# Editing a helical minibinder against a bacterial hemerythrin-like protein

The surface covered by the binder ran along several helices of the target, a bacterial hemerythrin-like domain-containing protein, and onto the loops near its N-terminus. It mixed aliphatic and aromatic side chains with histidines and acidic residues. The starting minibinder, 64 residues long, laid its first helix along the target's helices and its second against the N-terminal region.

Target sequence: MALIQWKDDFSVQVKAFDTHHKRLIDLINGLHDSMLTGKHQETLGKTLKELHDYTRYHFGEEERLMTQHGFEGYRAHKLQHDNFVAKVQECIRKYETSRLTMTIDIMNFLRDWLKDHIFGTDKRYSGFFGSRGVA

Starting binder sequence: MSAREARKLALMIAQRDLESDFDMVIEMRRREARRRGEDPEEAVRELERRKARMREFFMELFRQ

Predicted complex (target, then binder):
Amino acid sequence: MALIQWKDDFSVQVKAFDTHHKRLIDLINGLHDSMLTGKHQETLGKTLKELHDYTRYHFGEEERLMTQHGFEGYRAHKLQHDNFVAKVQECIRKYETSRLTMTIDIMNFLRDWLKDHIFGTDKRYSGFFGSRGVA
Amino acid sequence: MSAREARKLALMIAQRDLESDFDMVIEMRRREARRRGEDPEEAVRELERRKARMREFFMELFRQ
């Protein structure tokens, strides 16, 4: 049973993005299933390569649309994208060099990246208002 | 890392990715509506509803 089943409510009404998001969700479901079953180094290696291809392709399309439409914040988004790509590439190098054996290590790596680079916006917002005593 | 922690991380990655692109597309649609002289909030109303339902879906999965 898939961890995340695609729903129409996930559509951002941009066909290319919807296609990319469906692929990312499939990759995340596959990583989660691999962690539960403890299966196969080959499956993990293939999943890392697919994640790398996804980030290169998807982030490139997002950056193109950001520049085409003059988004403020393009530079901040590109920095987050570049950092994510670099982290995925480091995971691939570790897998190829040391035969990184555990999906859990990869998920820890992604968790650390999220805490440091993508997820931090909500923490900064919450911390700012919390310290001001708005409640 | 436990299986429960791995599940939460996978859900967080997926939700964050979807929400980021929702926000980007919503802002694009507002800008387009303003350029055409149309009401920007009307132009994005359905996307805002989808974003809200997506967030509710993930909140329910986090409770499990």

All structures and binding effects described here came from computation, not from measurement. Each design was made by editing the binder in the best design so far and was compared with that design.

## 1. M24K and R50K

Predicted binding affinity following M24K and R50K turned out far lower, and neither edit was kept. In the first helix, binder M24 had rested against target F17, E62, M66 and F71. In the second, binder R50 had hydrogen-bonded to the backbone of target D8.

The edited binder could not be placed reliably, so its contacts were unknown. Lysine at 24 may have brought a charge into a mostly greasy patch, and lysine at 50 offered fewer hydrogen-bond donors than arginine. Either could have been responsible.

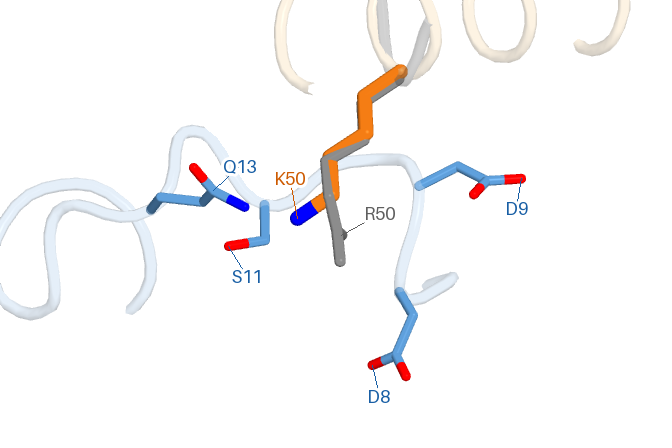
R50K is overlaid on the earlier pose near target D8, D9, S11 and Q13, with the old side chain gray, the new one orange and target residues blue. These views use one predicted model apiece and draw its polar contacts as dashes; some don't hold up in repeat predictions, and the text doesn't count them.

## 2. D17A and D21N

The computed effect of D17A and D21N on binding was favorable, and this became the best design so far. Both of these first-helix aspartates had sat close to target E62, placing like charges together. Binder D17 had also touched target L24, while binder D21 had hydrogen-bonded to target H21 and H58.

In the shifted pose, binder A17 only grazed its neighbors. Binder N21 stayed against target F17 and H21 but now hydrogen-bonded to E62. Binder R50 gained a salt bridge with target D8, and binder R29 lost a hydrogen bond to target Q13. Relief of charge repulsion was the likely benefit, though the two edits' shares could not be separated.

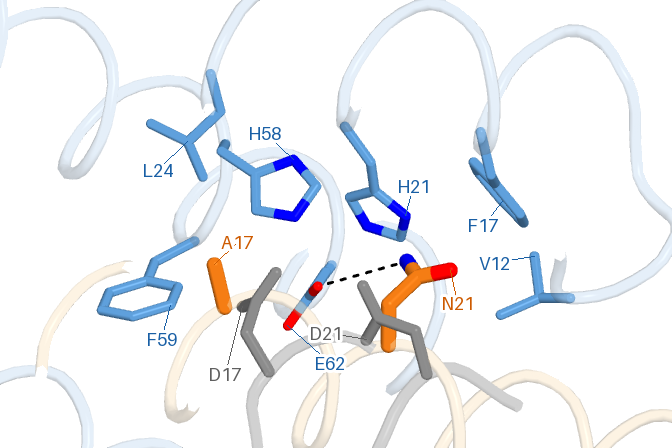
D17A and D21N are shown among target F17, H21, L24, H58 and E62.

## 3. R50I and E56S

When R50I and E56S were modeled, the complex was strongly destabilized, and both were dropped. Binder R50 had formed a hydrogen bond and a salt bridge with target D8 and had leaned on Q13. Binder E56, also in the second helix, had no consistent partner on the target.

No dependable pose emerged. Isoleucine could make neither of arginine's polar interactions, which made R50I the more obvious suspect, but serine at 56 might also have weakened the helix.

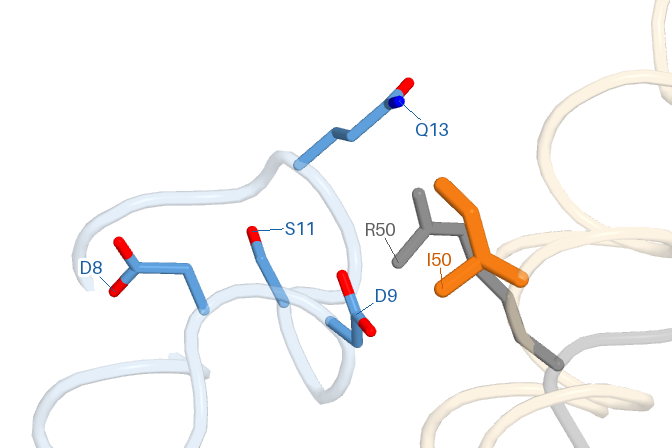
R50I is overlaid on the earlier pose beside target D8, D9, S11 and Q13.

## 4. A6S

With A6S, the target was predicted to be held more weakly, so alanine stayed. Binder A6, near the start of the first helix, had packed against target M35, whereas serine only brushed H32 and M35.

The pose moved, and binder N21 exchanged a hydrogen bond to target E62 for one to H21. New contacts from binder L18 to target I25 and from binder R31 to the backbone of target G70 evidently did not compensate. A hydroxyl probably suited the nonpolar methionine less well than a plain methyl group.

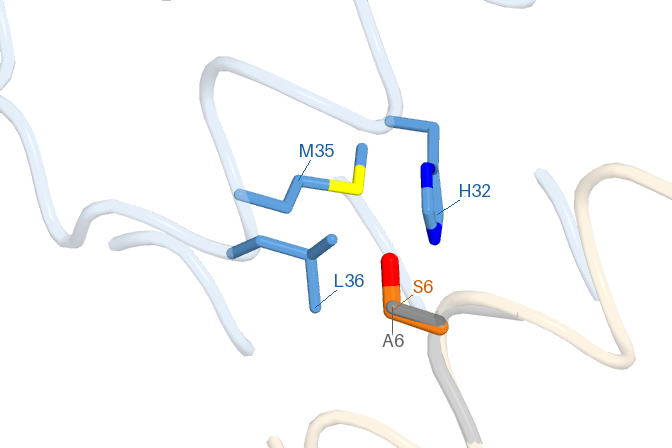
A6S is shown near target H32, M35 and L36, with the old binder overlaid on the new pose.

## 5. A14R and R55T

Modeled affinity after A14R and R55T came out much lower, and the pair was discarded. Binder A14, midway along the first helix, had lightly touched target I4 and I28. Binder R55 in the second helix had made no lasting target contact.

The variant had no trustworthy pose. A long, charged arginine may have found no room beside the two isoleucines, although threonine's poor helix-forming tendency could also have mattered.

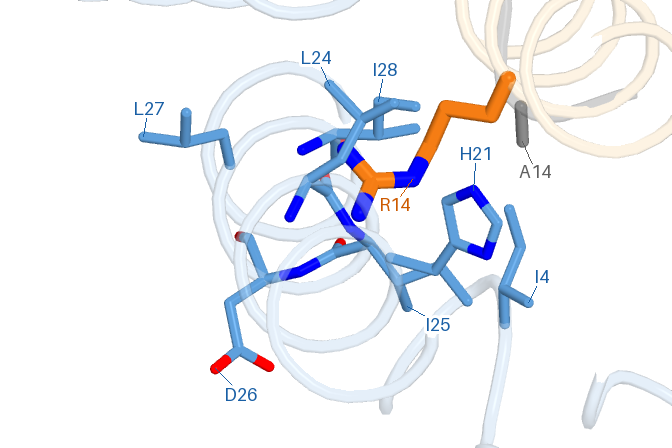
A14R is overlaid on the earlier pose among target I4, L24, I25 and I28.

## 6. E5Y

The predicted effect of E5Y on binding was favorable, making it the best design so far. Near the binder's N-terminus, E5 had contacted only target M107. Tyrosine spread across target T103, I106 and M107, and its ring probably matched this largely nonpolar patch better than a carboxylate had.

Nearby contacts rearranged too. Binder S2 and A6 reached target Y95, and binder R7 moved from target L3 to M35. The gain came despite the loss of binder L11's contact with target I4 and binder R50's salt bridge with target D8.

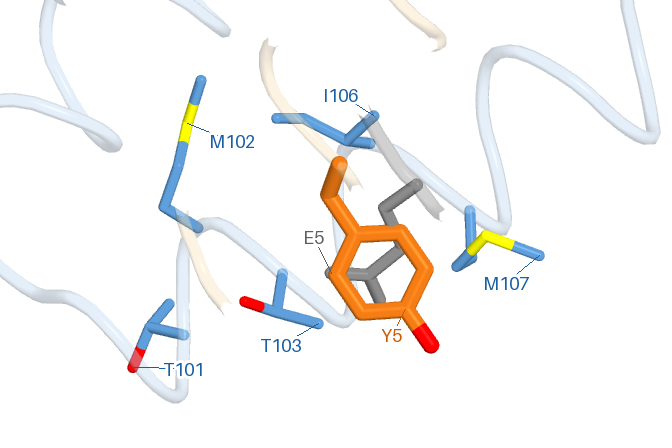
E5Y is shown beside target T103, I106 and M107.

## 7. S20K and F57M

Modeling S20K with F57M gave a greatly destabilized complex, and neither was retained. Binder S20 in the first helix had hydrogen-bonded to target E62 and H81. Binder F57 in the second had lain against target I4, K7 and F10.

The binder's position became too uncertain for new contacts to be read. Lysine might have seemed a good partner for target E62, but it may have been too long for the space serine occupied. Methionine also gave up a flat aromatic face, so the cause remained open.

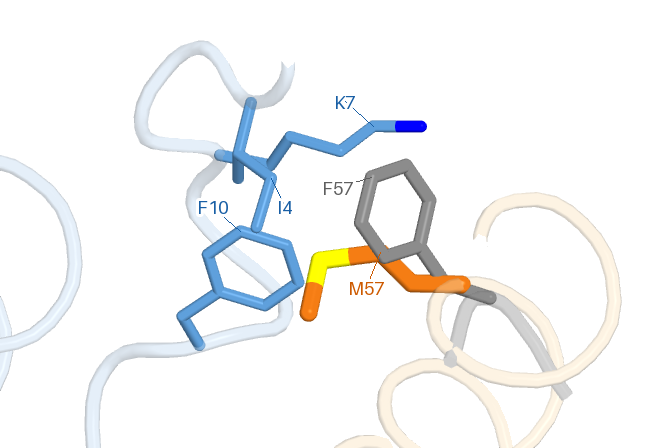
F57M is overlaid on the earlier pose next to target I4, K7 and F10.

## 8. F22L and R31M

A binder carrying F22L and R31M was expected to hold the target far more weakly, and these first-helix edits were set aside. Binder F22 had covered target F10, S11 and V12, but leucine reached only V12. Binder R31 had hydrogen-bonded to the backbone of target H69, while methionine instead rested on F71.

Binder L11 gained a contact with target L3, and binder R50 a hydrogen bond to the backbone of target S11. These apparently could not offset the reduced loop coverage, the missing hydrogen bond, or both.

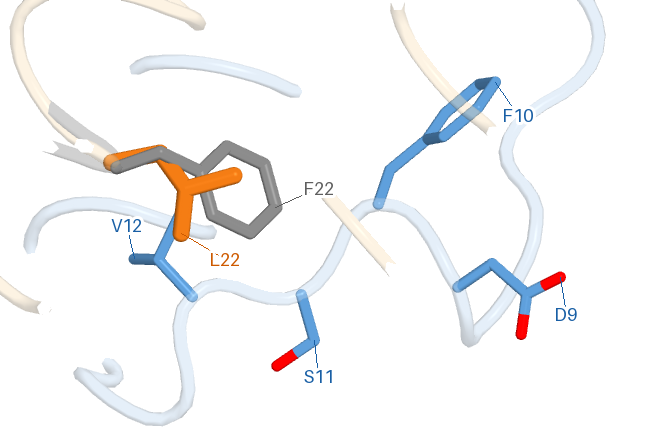
F22L is shown against target F10, S11 and V12.

## 9. R7M and R16K

Computed affinity following R7M and R16K turned out higher, and both entered the best design so far. In the first helix, binder R7 had touched only target M35, whereas methionine settled among I28, L31, H32 and M35. Binder R16 had lain against target F84 and W113, and lysine kept just F84.

Elsewhere, binder L11 reached target I28, and binder R55 lost a hydrogen bond to the backbone of target I118. A flexible, uncharged side chain filling the mostly hydrophobic patch at position 7 was the likelier source of the gain, but this design alone could not establish that.

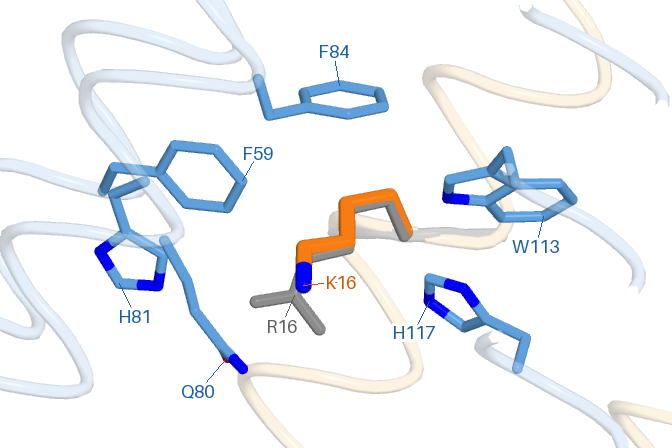
R16K is shown near target H81, F84, W113 and H117.

## 10. L18I

L18I had essentially no computed effect on binding, and leucine was retained. Both side chains at this first-helix position packed against target H21, so the site seemed indifferent to where the chain branched.

Binder R50 gained polar interactions with target D8 and S11, while binder M7 lost touch with target I28 and binder F57 with target K7. These shifts may have roughly cancelled.

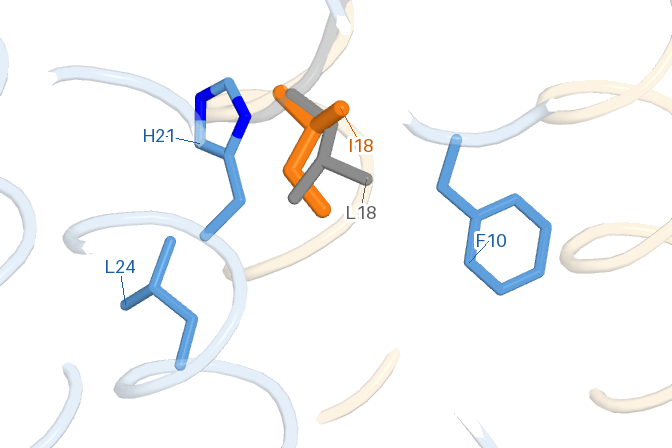
L18I is shown beside target F10, H21 and L24.

## 11. N21L

When N21L was modeled, the complex was sharply destabilized, so asparagine stayed. Binder N21 had nestled among target F17, H21, H58 and E62, hydrogen-bonding to E62. Leucine kept those neighbors and a backbone hydrogen bond with E62, and even added target V12, but lost the side-chain hydrogen bond. Binder A17 also gained a backbone hydrogen bond with target H58.

Extra packing probably could not pay for covering a carboxylate and histidines with a nonpolar group. Taken with the original aspartate, this suggested that the site preferred a polar but neutral residue.

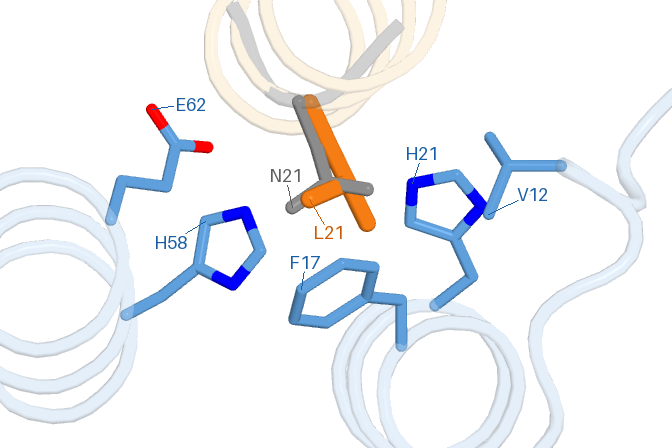
N21L is shown among target V12, F17, H21, H58 and E62.

## 12. A17Q

With A17Q in place, the predicted hold on the target was weaker, and the edit was dropped. Binder A17 had sat loosely among target H21, L24, T55, H58, F59 and E62. Glutamine lay against H20 and L24 instead.

Binder L18 and F22 picked up contacts with target F10 and H21, respectively, but binder N21 lost its hydrogen bonding with target E62 and turned to H21. The larger side chain probably disturbed the seating of the helix, even without aspartate's charge.

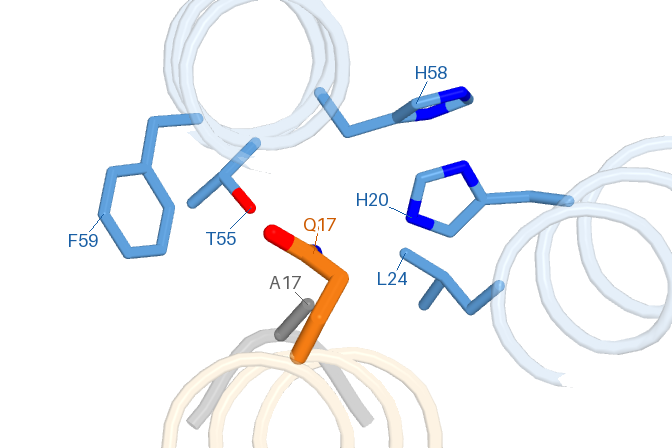
A17Q is shown near target H20, L24, T55, H58 and F59.

## 13. A14G

Predicted affinity after A14G came out higher, giving a new best design so far. Binder A14 had by then been pressing against target I28, which glycine only skimmed. Binder L9 gained contact with target C91 and binder L18 with target F10, while binder L11 lost target I28.

Glycine usually costs helix stability, but removing the methyl group may have let the helix settle better here. That reading also fitted the poor prediction for the design with arginine at this position.

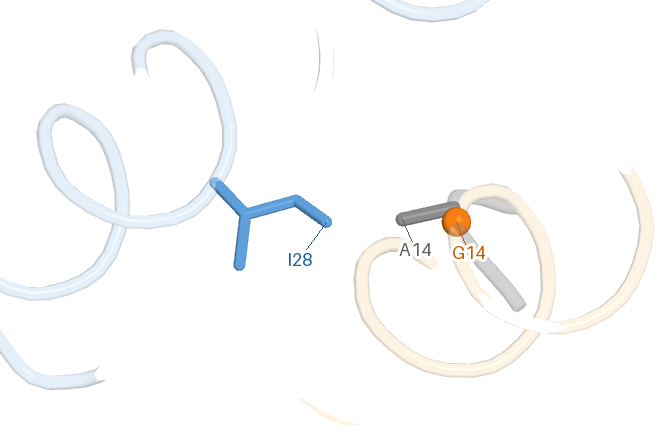
A14G is shown next to target I28.

## 14. M7E and R31Q

The modeled effect of M7E and R31Q on binding was strongly unfavorable, and both were rejected. Binder M7 had packed against target L31, H32 and M35, and binder R31 had hydrogen-bonded to the backbone of target H69. Neither replacement found a stable partner.

The pose shifted, separating binder A6, L18 and N21 from target L48, F10 and H58, respectively. Glutamate was probably a poor match for the hydrophobic patch, but with contacts removed at both ends of the first helix, neither edit could be singled out.

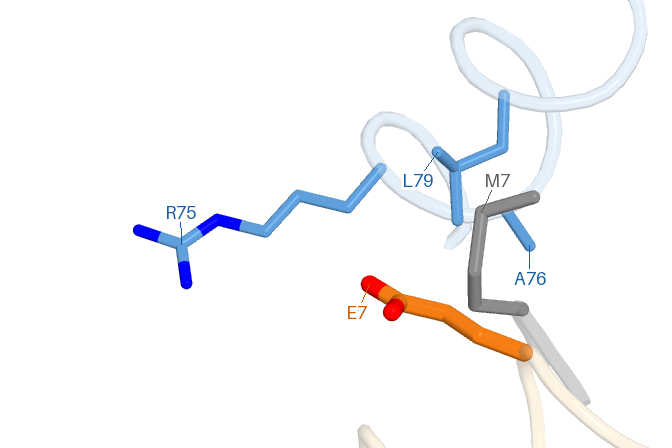
M7E is shown near target R75, A76 and L79, with the old binder overlaid on the new pose.

## 15. M12K

Modeling M12K left the complex much less stable, and methionine was kept. Binder M12, in the first helix, had rested on target L110, W113 and L114. Lysine still reached the leucines but lost W113.

Binder L18 and F57 also lost contact with target F10 and K7, respectively, although binder M24 gained target L65. Lysine resembled methionine in length, so the likely cost was an unpaired charge on a hydrophobic surface.

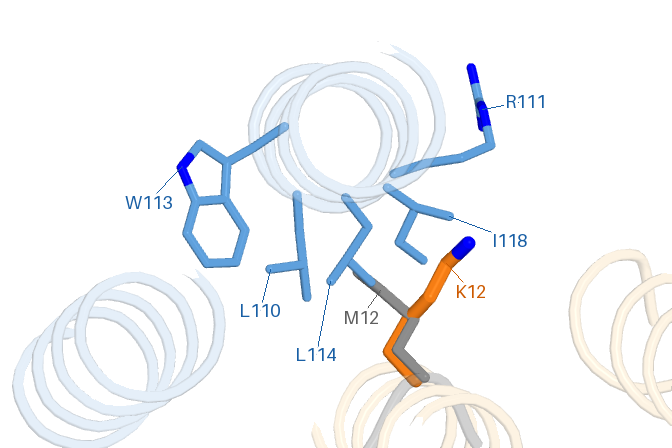
M12K is shown beside target L110, W113 and L114.

## 16. K16R

With K16R, the target was expected to be held about equally tightly, so lysine remained. Both binder side chains lay against target F84, probably through their hydrocarbon stems. Because this edit reversed R16K with little effect, it pointed to R7M as the useful change in design 9, though the binder had since acquired G14.

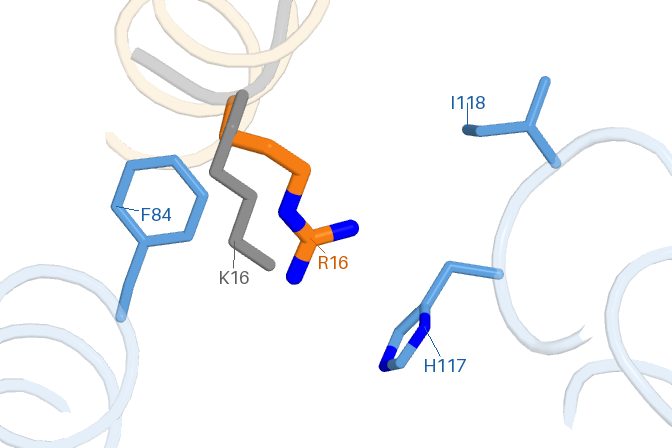
K16R is shown near target F84, H117 and I118.

## The best design and what the target favored

Design 13 was the best overall, carrying E5Y, R7M, A14G, R16K, D17A and D21N. Its modeled interface was confident, and it was predicted to bind far better than the starting design.

Final binder sequence: MSARYAMKLALMIGQKALESNFDMVIEMRRREARRRGEDPEEAVRELERRKARMREFFMELFRQ

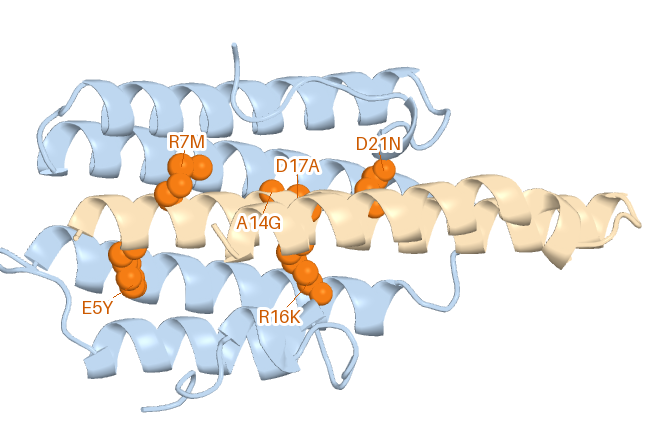
The final complex is shown with the target pale blue, the binder pale orange and the side chains that differ from the start as orange spheres.

The predictions favored nonpolar packing along the early part of the binder's first helix: tyrosine at 5 against target I106 and M107, alanine at 6 against L48 and Y95, methionine at 7 against L31 and M35, and methionine at 12 against L110, W113 and L114. In the middle of that helix, they favored very small residues at 14 and 17 and a neutral hydrogen-bonding asparagine at 21, facing target E62. Binder position 16 accepted lysine or arginine, and 18 accepted leucine or isoleucine.

Binder S20, F22, M24, R31, R50 and F57 also carried the interface, with the hydrophobic residues covering target F10, F17 and their neighbors and the polar ones supplying hydrogen bonds. They looked worth preserving, although each had been changed only alongside another edit. The predictions argued against acids near target E62, charged or polar groups on the hydrophobic patches, bulk at binder positions 14 and 17, and trading the hydrogen bond at 21 for more nonpolar contact.